User: I want to understand the surface that an antibody Fv covers on a beta-lactamase from Campylobacter sputorum. It looks mostly helical, running from about Leu36 to Glu147 with a few loops in between. I have the two sequences here.

Target, beta-lactamase (possibly one domain of it): MLKKLFLFILFFCFSFGEELEEYISKCNNGDAKACLEAGVFYDSKEKDIIKRRELQKPLFQKGCDLGNGMSCLNLHSIYVFENKFIEALQYLKTGCENLNHPTSCQQLGLAYKMGDYGLNKDIKKAKFYYKKACKLGLQLSCNYAKEL

Starting antibody, heavy and light chains: VH: QVQLVQSGGEVKKPGASVKVSCKASGYTFTNDLISWVRQAPGQGLEWMGWILMGADLDNYEQKFQGRVTMTTDTSTGTAYMELRSLTSDDTAVYYCARGLRKPGKRDINAVMAVWGQGTTVTVSS VL: DIQLTQSPDSLAVSLGERATINCKSSQSIYDDYKKKNLLAWYQQKPGQPPKLLIYWASTRASGVPDRFSGSGSGTDFTLTISSLQAEDVAVYYCQQGYRMRITFGGGTKVDIK

Modelled complex:
């Protein structure tokens, strides 16, 4: 009984580390979603949020470069935490404009509505990006566009 | 004016799980920091964690690591908190709260400007 | 994590008199990027969710009466109610958010003397 419990604990720890290494390996081999999953593993693994974000950045960067829109959005959010608004806006635009990521488009619409990232408020552009997010499947963005 | 509307109260047995929802009514529930806070009867406020609405970024209080999962659904503007392996010590009112939003400057912050009405979870044998 | 110590645990004050609540953090909570002390004050009445009063140590939230004010910096912070009203009977909590890790003070119950 004690041997089986010890082996279970050992297998759990090994399986967790093996799972992360598998995602990183797939990421390095061009699997964009694996890059996202590898980065997300650090949410539970690293308690220091500054160190955690530094570990996540290269993984989300690679996922974004490989075409994963959520990786672009997560990277944008990390740059917002760091007050790097030029970089944050670049990745938000990449997610929406290059990768047609619905949530990135919705947030870009909000950014033009509010004048975030150093943008001038532009309700016409805000409506445009909300409509794009709507067409990409975000029903709330359809409502946001109508309210403008 | 943004309001946060939470799911109704629940009675659970020890060992069960509970999933509380928190939905914004009103404008713009995108990339907001959503905190979860609980309060046991007669006790103070206890922070459980936060999640960034629409992103895969979160931060849990250490005592809840492994038992809590916070998620969001951008299509409905809803945040969720699931607490597993409940004990009687988890009997509390559970609140969601949204960060302060200021136009013209992007800021992700821990100020809890808007609170949900609370969800009472009772864990009894 | 940063600990917040509120004092006193309870306070009885006559109507119209000044109430003073202290909150001490175990380390500085000044954020160099935001240029703010990341301290907030909340009021909670029985059966209600907390309500934001003060954020960034001294900024009054919208709709909060002028009799509520916050002050302090670094590690020492104060909530002042300049002229206590009957509706101010509540529990008051301080909260810090330095580096996006949140803690609350233990609370201060304010009653009418």
């Amino acid at each position: 009984m004690l041997k089986k419990l010890f082996l279970f604990i050992l297998f759990f720890c090994f399986s967790f580390g093996e799972e992360l290494e598998e995602y990183i390996s797939k990421c390095n081999n061009g699997d964009a979603k694996a890059c996202l999953e590898a980065g997300v593993f650090y949410d539970s693994k690293e308690k220091d949020i500054i160190k955690r974000r530094e570990l996540q950045k290269p993984l989300f960067q690679k996922g974004c470069d490989l075409g994963n829109g959520m990786s672009c959005l997560n990277l944008h959010s990390i740059y917002v935490f760091e007050n790097k608004f030029i970089e944050a806006l670049q990745y938000l635009k990449t997610g929406c404009e290059n990768l047609n990521h619905p949530t990135s488009c919705q947030q870009l619409g909000l950014a033009y509505k509010m004048g975030d990232y150093g943008l001038n408020k532009d309700i016409k552009k805000a409506k445009f990006y909300y409509k794009k997010a709507c067409k990409l499947g975000l029903q709330l963005s359809c409502n946001y566009a109508k309210e403008l | 004016q943004v309001q946060l509307v939470q799911s109704g109260g629940e009675v659970k047995k020890p060992g069960a799980s509970v999933k509380v929802s928190c939905k914004a009514s009103g404008y713009t529930f995108t990339n907001d920091l959503i905190s979860w806070v609980r309060q046991a009867p007669g006790q103070g406020l206890e922070w459980m964690g936060w999640i960034l609405m629409g992103a895969d970024l979160d931060n849990y209080e250490q005592k809840f690591q492994g038992r809590v999962t916070m998620t969001t659904d951008t299509s409905t503007g809803t945040a969720y908190m699931e607490l597993r392996s409940l004990t009687s010590d988890d009997t509390a009112v559970y609140y969601c709260a949204r960060g302060l939003r200021k136009p013209g400057k992007r800021d992700i912050n821990a100020v809890m400007a808007v609170w949900g009405q609370g969800t009472t979870v009772t864990v009894s044998s | 994590d940063i600990q917040l110590t509120q004092s006193p645990d309870s306070l009885a004050v006559s109507l119209g008199e000044r109430a003073t609540i202290n909150c001490k953090s175990s380390q500085s909570i000044y954020d160099d990027y935001k240029k703010k002390n990341l301290l907030a004050w909340y009021q909670q009445k029985p059966g209600q969710p907390p309500k934001l009063l003060i954020y960034w140590a001294s900024t009054r939230a919208s709709g909060v009466p002028d009799r509520f004010s916050g002050s302090g910096s670094g590690t020492d912070f104060t909530l002042t109610i300049s002229s206590l009203q009957a509706e101010d009977v509540a529990v008051y909590y301080c909260q810090q958010g330095y580096r996006m890790r949140i803690t609350f003070g233990g609370g201060t119950k304010v009653d009418i003397k």

What does the binder meet there?

Reply: It meets a mix of greasy patches and charge. Ile49, Ile50, Phe60, Val80, Phe81 and Phe85 offer nonpolar surface, and so does Leu110 further along. Around them lie Asp43, Lys47, Asp48, Arg52, Lys113, Asp116 and Glu147, with Gln106 and Gln107 as polar, uncharged neighbours. The heavy chain does most of the covering, and the light chain sits near Ile49, Ile50, Phe81 and Asn83. I prefix binder residues with H: or L:, while target residues have no prefix. Numbers simply count along each chain. The structures are computed models, and any effect on binding described here is a computational prediction, not a measurement.

User: Start with CDR-H3. H:Asp107 has no steady target contact in the reference. Would you expect H: aspartate 107 to glutamate to loosen this binder's hold on the target?

Reply: Yes, it is predicted to loosen, and by a large margin, so the reference stays as it is. H:Glu107 only grazes Val80 and Asn83. Nearby, H:Pro103 and H:Gly104 lose their contacts with Met114. The longer acid may disturb the loop, but the contacts alone don't account for so large a drop.

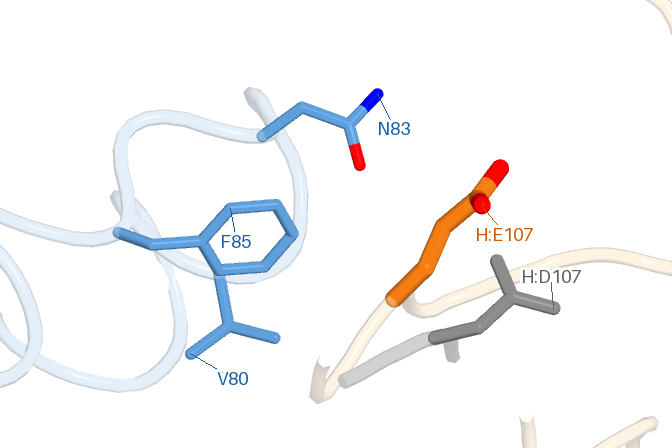
H: aspartate 107 to glutamate near Val80, Asn83 and Phe85, with the old side chain in gray, the new one in orange and the target in blue. Only one of the repeated predictions is pictured each time, with dashes for its possible hydrogen bonds; the discussion ignores those that don't recur across predictions.

User: Next to it, H:Arg106 packs against Val80, Asp116 and Tyr117. How is the predicted favourability of binding affected by H: arginine 106 to proline?

Reply: It goes up, according to the prediction, and proline joins the reference. H:Pro106 rests on Phe85, Asp116 and Tyr117. In CDR-H1, H:Tyr27 now packs on Leu110, Tyr130 and Tyr144, while H:Thr28, H:Thr30 and H:Asn31 each give up a packing contact. A likely reason is that an uncharged, nonpolar side chain suits the aromatic rings of Phe85 and Tyr117 better than a charged one.

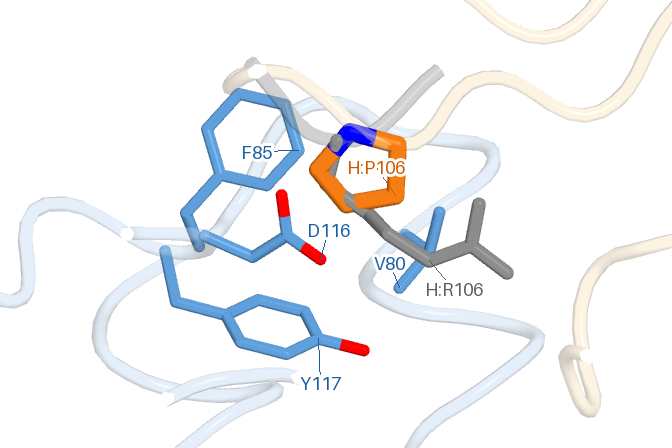
H: arginine 106 to proline, beside Val80, Phe85, Asp116 and Tyr117.

User: In CDR-H2, H:Asn59 makes only slight contact with Arg52. For my report I need a short answer: what is the expected effect of H: asparagine 59 to glutamine on binding?

Reply: Expected to enhance binding, so glutamine is carried forward. H:Gln59 keeps the same amide group on a side chain one carbon longer, and it now brushes Lys47 as well as Arg52. The extra reach may help, though both contacts are slight and explain the gain only in part.

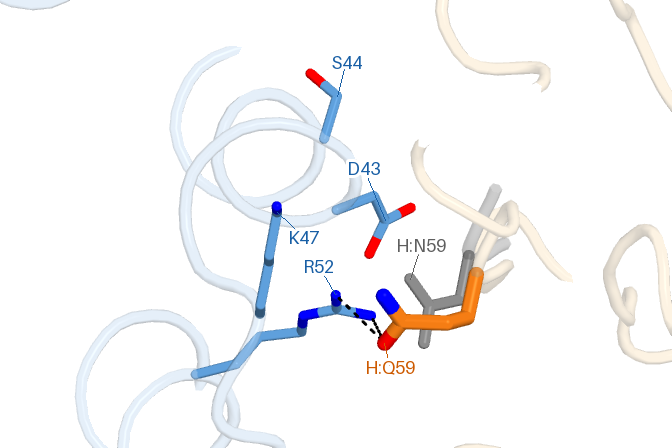
H: asparagine 59 to glutamine, with Asp43, Ser44, Lys47 and Arg52 of the target.

User: Back in CDR-H1, H:Phe29 packs on Leu110 and Met114 in the updated reference. Is predicted binding to the target enhanced by the H: phenylalanine 29 to serine variant?

Reply: Yes, the prediction is enhanced binding, and serine enters the reference. H:Ser29 gives up the greasy packing and hydrogen-bonds to Gln107 instead. Elsewhere, H:Thr74 gains packing on Thr103, while H:Arg101 loses a salt bridge with Asp116. The probable reason is that a small polar side chain can pair with the polar Gln107, which phenylalanine's ring cannot do in the same way.

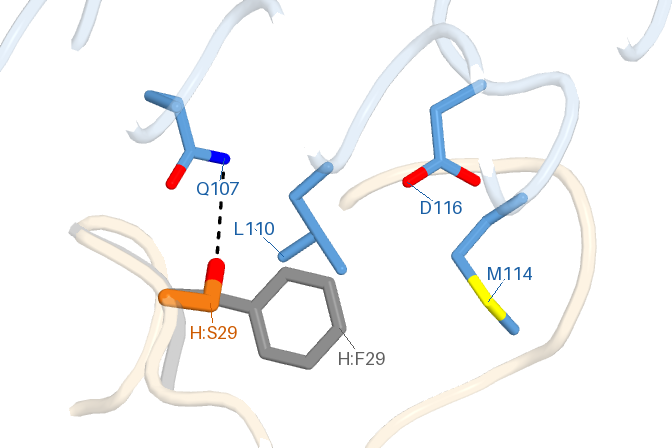
H: phenylalanine 29 to serine, near Gln107, Leu110, Met114 and Asp116.

User: H:Tyr27, also in CDR-H1, now packs on Leu110, Lys113, Tyr130 and Tyr144 and hydrogen-bonds to Glu147. With H: tyrosine 27 to isoleucine, is binding predicted to be tightened or loosened?

Reply: Seemingly neither, so tyrosine stays in the reference. H:Ile27 still packs on Leu110, Lys113 and Tyr144, but the contact with Tyr130 and the hydrogen bond to Glu147 are gone. The backbone of H:Gly26 also loses its hydrogen bond to Tyr144. The greasy contact that remains may be enough to offset those losses.

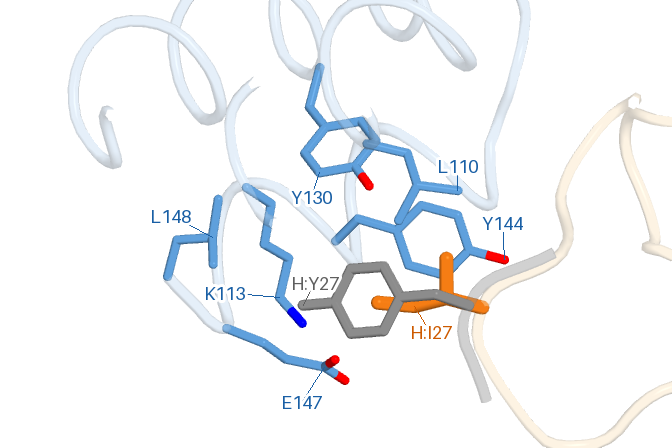
H: tyrosine 27 to isoleucine, with Leu110, Lys113, Tyr130, Tyr144, Glu147 and Leu148.

User: H:Gly104 in CDR-H3 lies lightly against Gly115, Asp116 and Tyr117. Could you say whether H: glycine 104 to lysine is a favourable change for binding the target?

Reply: Neutral by prediction, neither favourable nor harmful, and glycine is kept. The new hydrogen bonds, to Asp116 and to the backbone of Tyr117, come from the backbone of H:Lys104. No salt bridge between its positive side chain and Asp116 appears, which may be why the added charge brings no visible benefit.

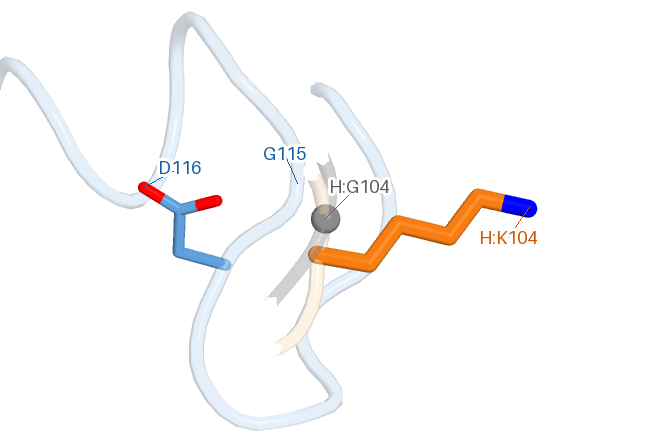
H: glycine 104 to lysine, beside Gly115 and Asp116.

User: H:Ser29 now hydrogen-bonds to Gln107. Would you expect H: serine 29 to asparagine to loosen this binder's hold on the target?

Reply: No, the hold is predicted to be unchanged, and serine remains. H:Asn29 keeps the hydrogen bond to Gln107 and adds packing on Leu110. H:Thr28 and H:Thr74 also gain hydrogen bonds, to Tyr144 and Thr103. Both side chains are small and polar, so they probably serve Gln107 about equally well. The extra contacts don't show up as a gain.

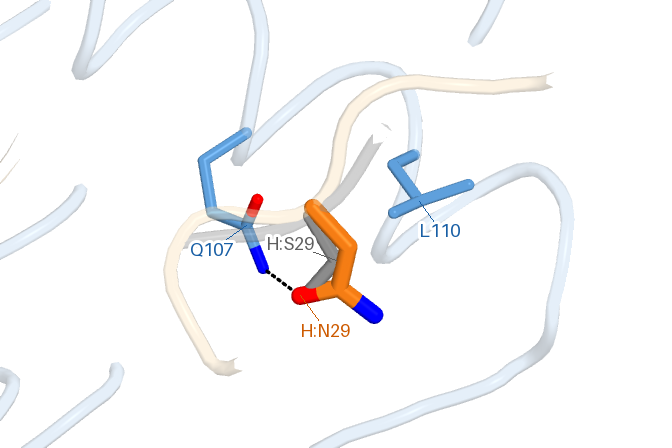
H: serine 29 to asparagine, near Gln107 and Leu110.

User: On the light chain, L:Arg101 in CDR-L3 just reaches Lys47. How is the predicted favourability of binding affected by L: arginine 101 to glutamine?

Reply: It is unaffected in the prediction, and arginine stays. L:Gln101 has no steady contact with the target. Arginine and Lys47 are both positively charged, so little attraction was probably there to lose.

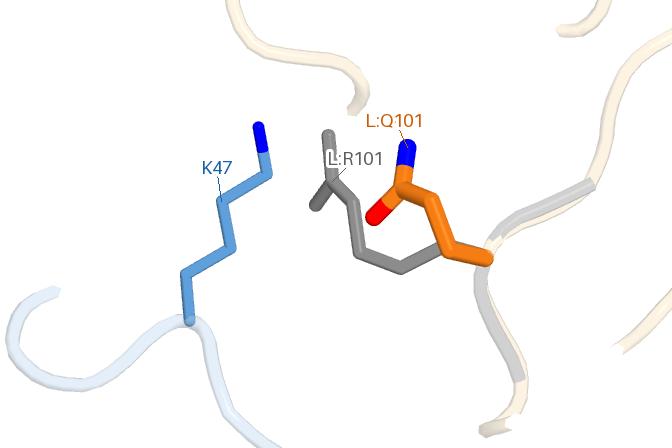
L: arginine 101 to glutamine, facing Lys47.

User: Return to H:Tyr27, with its packing on Leu110, Lys113, Tyr130 and Tyr144 and its hydrogen bond to Glu147. In short, what is the expected effect of H: tyrosine 27 to valine on binding?

Reply: Expected to have no effect, so the reference doesn't change. H:Val27 is smaller and packs only on Leu110 and Tyr144, and H:Gly26 again loses its backbone hydrogen bond to Tyr144. As with isoleucine, a nonpolar side chain against Leu110 may be enough here, though the contacts lost would have suggested some cost.

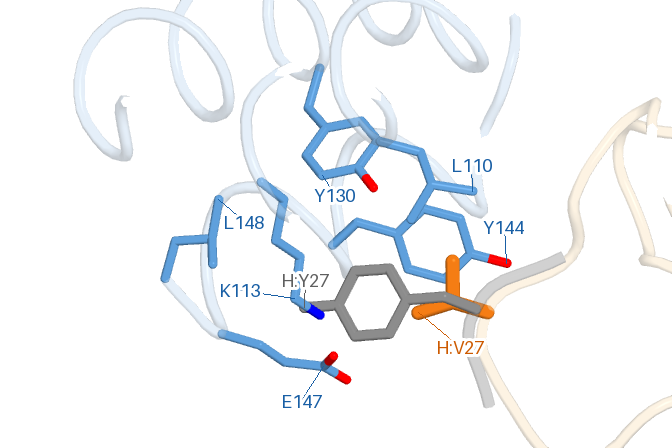
H: tyrosine 27 to valine, with Leu110, Lys113, Tyr130, Tyr144, Glu147 and Leu148.

User: H:Asn31, at the far end of CDR-H1, hydrogen-bonds to Tyr117. Is predicted binding enhanced by the H: asparagine 31 to aspartate variant?

Reply: No, it is essentially unaltered in the prediction, and asparagine is kept. H:Asp31 holds the hydrogen bond to Tyr117 and adds one to Gln107. Both partners are uncharged, so the new negative charge probably has little to gain from them.

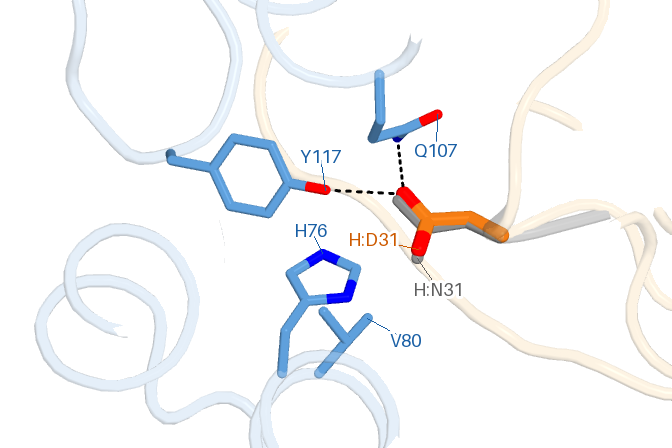
H: asparagine 31 to aspartate, near His76, Val80, Gln107 and Tyr117.

User: L:Arg101 still has only that slight touch on Lys47. With L: arginine 101 to tyrosine, is binding predicted to be tightened or loosened?

Reply: Neither, by the look of the prediction, and arginine stays. L:Tyr101 does pack on Lys47, and L:Asp1 forms a salt bridge with the same lysine. Against that, the backbone of H:Asp58 loses a hydrogen bond to Asp43. These gains and losses may roughly cancel.

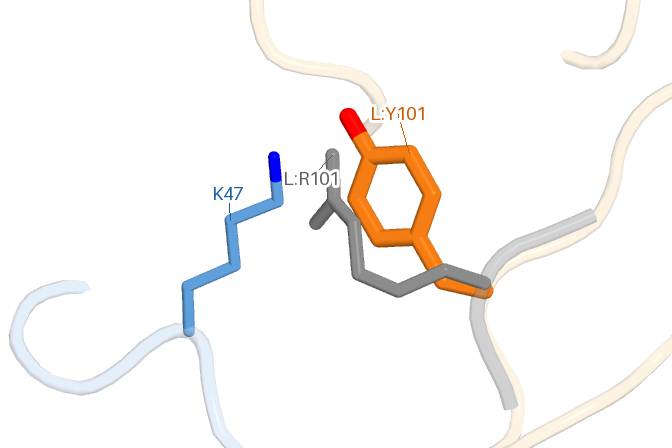
L: arginine 101 to tyrosine, against Lys47.

User: What about a charge at H:27? Tyrosine there packs on Leu110, Lys113, Tyr130 and Tyr144 and hydrogen-bonds to Glu147. Is H: tyrosine 27 to aspartate a favourable change for binding the target?

Reply: Neutral, the prediction says, so tyrosine stays. H:Asp27 forms a salt bridge with Lys113 and still packs on Leu110, but it brings a negative charge close to Glu147. H:Thr28 gains a hydrogen bond to Gln106, and H:Gln59 loses one to Arg52. The attraction to Lys113 is probably offset by the repulsion from Glu147 and the lost packing.

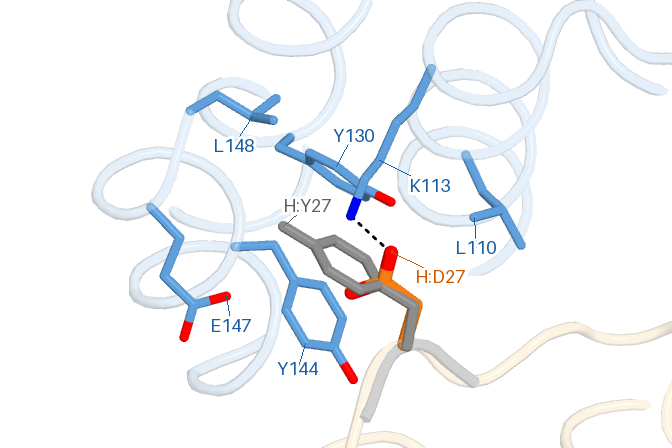
H: tyrosine 27 to aspartate, with Leu110, Lys113, Tyr130, Tyr144, Glu147 and Leu148.

User: And the gentlest swap there, which removes only the hydroxyl that can reach Glu147? Would you expect H: tyrosine 27 to phenylalanine to loosen the binder's hold?

Reply: No, the predicted hold is unchanged, and so is the reference. H:Phe27 packs on Lys113, Tyr130, Tyr144, Glu147 and Leu148. In the neighbouring framework, H:Thr74 trades packing on Thr103 for a hydrogen bond, and H:Ser75 gains a backbone hydrogen bond with Leu140. The retained aromatic ring probably makes up for the missing hydroxyl.

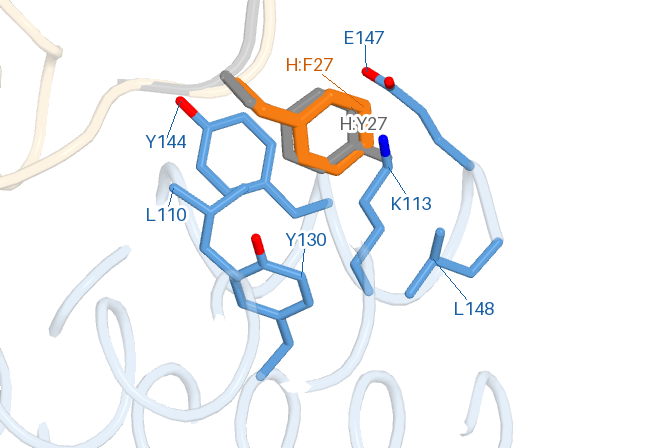
H: tyrosine 27 to phenylalanine, beside Leu110, Lys113, Tyr130, Tyr144, Glu147 and Leu148.

User: The reference has changed since H:107 was first examined, and H:Asp107 now lightly touches Val80. How does H: aspartate 107 to glutamate affect the predicted favourability of binding this time?

Reply: It leaves it unaffected, by prediction, and aspartate stays. H:Glu107 has no steady target contact, and H:Ile108 loses its packing on Ser77. The same replacement was predicted to be far worse in the starting design, so its cost seems to depend on the surrounding residues. The contacts don't show which of the intervening changes matters.

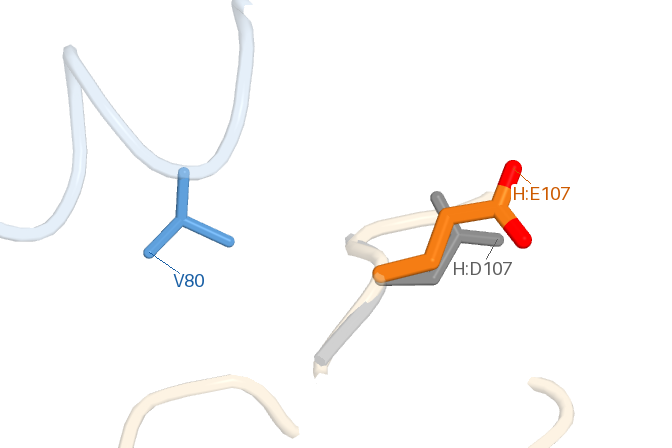
H: aspartate 107 to glutamate in the updated reference, near Val80.

User: H:Asp58 in CDR-H2 makes backbone hydrogen bonds to Asp43 and Arg52, yet its own negative charge sits close to Asp43. What is the expected effect of H: aspartate 58 to threonine on binding?

Reply: Expected to have no effect, so aspartate remains. H:Thr58 keeps both backbone hydrogen bonds and removes the clash of like charges. Since the backbone makes the main contacts either way, the side chain probably matters little here.

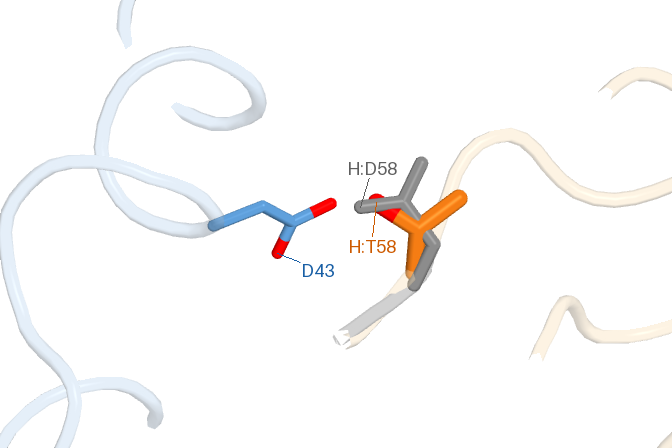
H: aspartate 58 to threonine, facing Asp43.

User: Now a smaller step at H:Gly104, which rests lightly on Gly115, Asp116 and Tyr117. Is predicted binding enhanced by the H: glycine 104 to alanine variant?

Reply: No, the prediction is essentially unaltered, and glycine stays. The backbone of H:Ala104 hydrogen-bonds to Asp116. H:Thr28 gains a hydrogen bond to Gln106, and H:Thr74 swaps packing on Thr103 for a hydrogen bond. As with lysine, it is the backbone that meets the target, so the side chain probably has little influence.

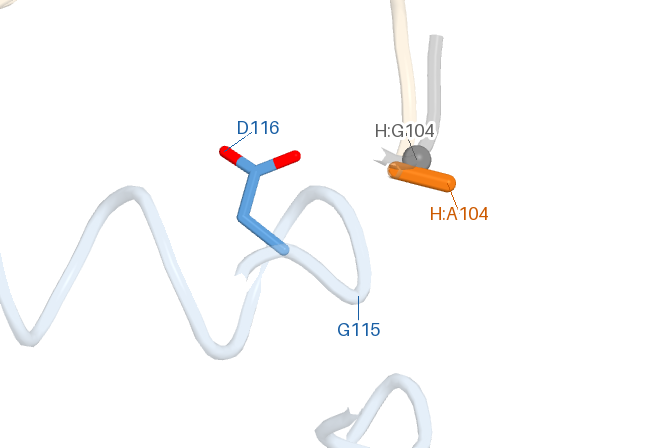
H: glycine 104 to alanine, near Gly115 and Asp116.

User: H:Pro106 packs on Phe85, Asp116 and Tyr117. With H: proline 106 to leucine, is binding predicted to be tightened or loosened?

Reply: Seemingly neither, and proline is kept. H:Leu106 holds all three contacts and adds Val80, while H:Ile108 loses its packing on Ser77. Both side chains are nonpolar, so they probably suit this patch about equally well.

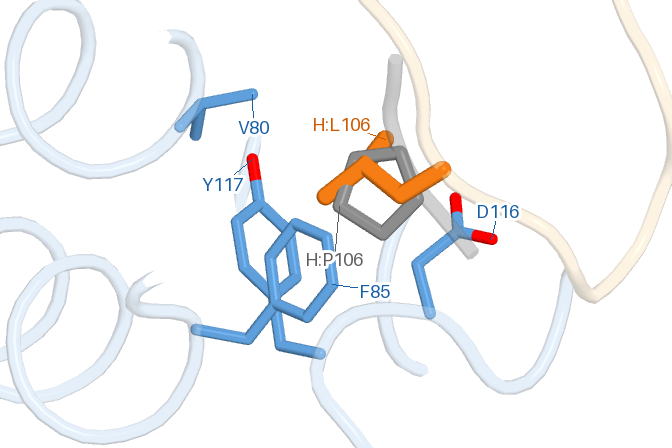
H: proline 106 to leucine, with Val80, Phe85, Asp116 and Tyr117.

User: Which design is the overall best, then?

Reply: It is the reference as it now stands: the starting antibody with H: arginine 106 to proline, H: asparagine 59 to glutamine and H: phenylalanine 29 to serine. Together they are predicted to bind far better than the start.

Best design, heavy and light chains: VH: QVQLVQSGGEVKKPGASVKVSCKASGYTSTNDLISWVRQAPGQGLEWMGWILMGADLDQYEQKFQGRVTMTTDTSTGTAYMELRSLTSDDTAVYYCARGLRKPGKPDINAVMAVWGQGTTVTVSS VL: DIQLTQSPDSLAVSLGERATINCKSSQSIYDDYKKKNLLAWYQQKPGQPPKLLIYWASTRASGVPDRFSGSGSGTDFTLTISSLQAEDVAVYYCQQGYRMRITFGGGTKVDIK

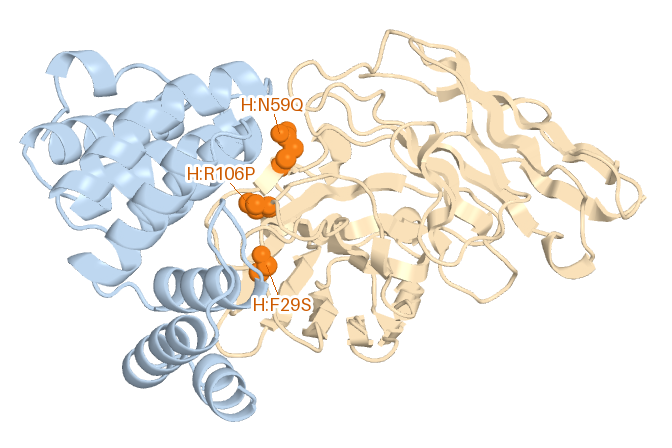
The whole final complex, with the target in pale blue, the binder in pale orange and the side chains that differ from the start as orange spheres.

User: What does this target want from a binder?

Reply: The predictions favor a nonpolar, uncharged side chain at H:106, against Phe85 and Tyr117. Proline improves on arginine there, and leucine does as well as proline. At H:29 they favor a small polar residue that can hydrogen-bond to Gln107: serine improves on phenylalanine, and asparagine matches serine. At H:59 glutamine is preferred to asparagine near Lys47 and Arg52, though the reason is less clear.

Other positions are forgiving. H:27 covers Leu110 and its neighbours, yet isoleucine, valine, aspartate and phenylalanine are all predicted to equal tyrosine. H:58 and H:104 meet the target largely through their backbones, so their side chains can vary, at least among those tried. H:31 accepts asparagine or aspartate, and L:101 accepts arginine, glutamine or tyrosine.

Several contacts in the final model were never varied, so their value is only inferred. H:Leu57 on Phe60, H:Ile108 on Val80 and Phe81, and L:Met100 on Phe81 call for nonpolar side chains, while L:Arg99 pairs its positive charge with Asp48.

What to avoid is a bulky aromatic at H:29 and a positive charge at H:106. Treat glutamate at H:107 with caution too, since it is predicted to be far worse in the starting design but neutral in the improved one. More broadly, an added contact is no guarantee of a better prediction: several variants gain hydrogen bonds or packing and come out no better.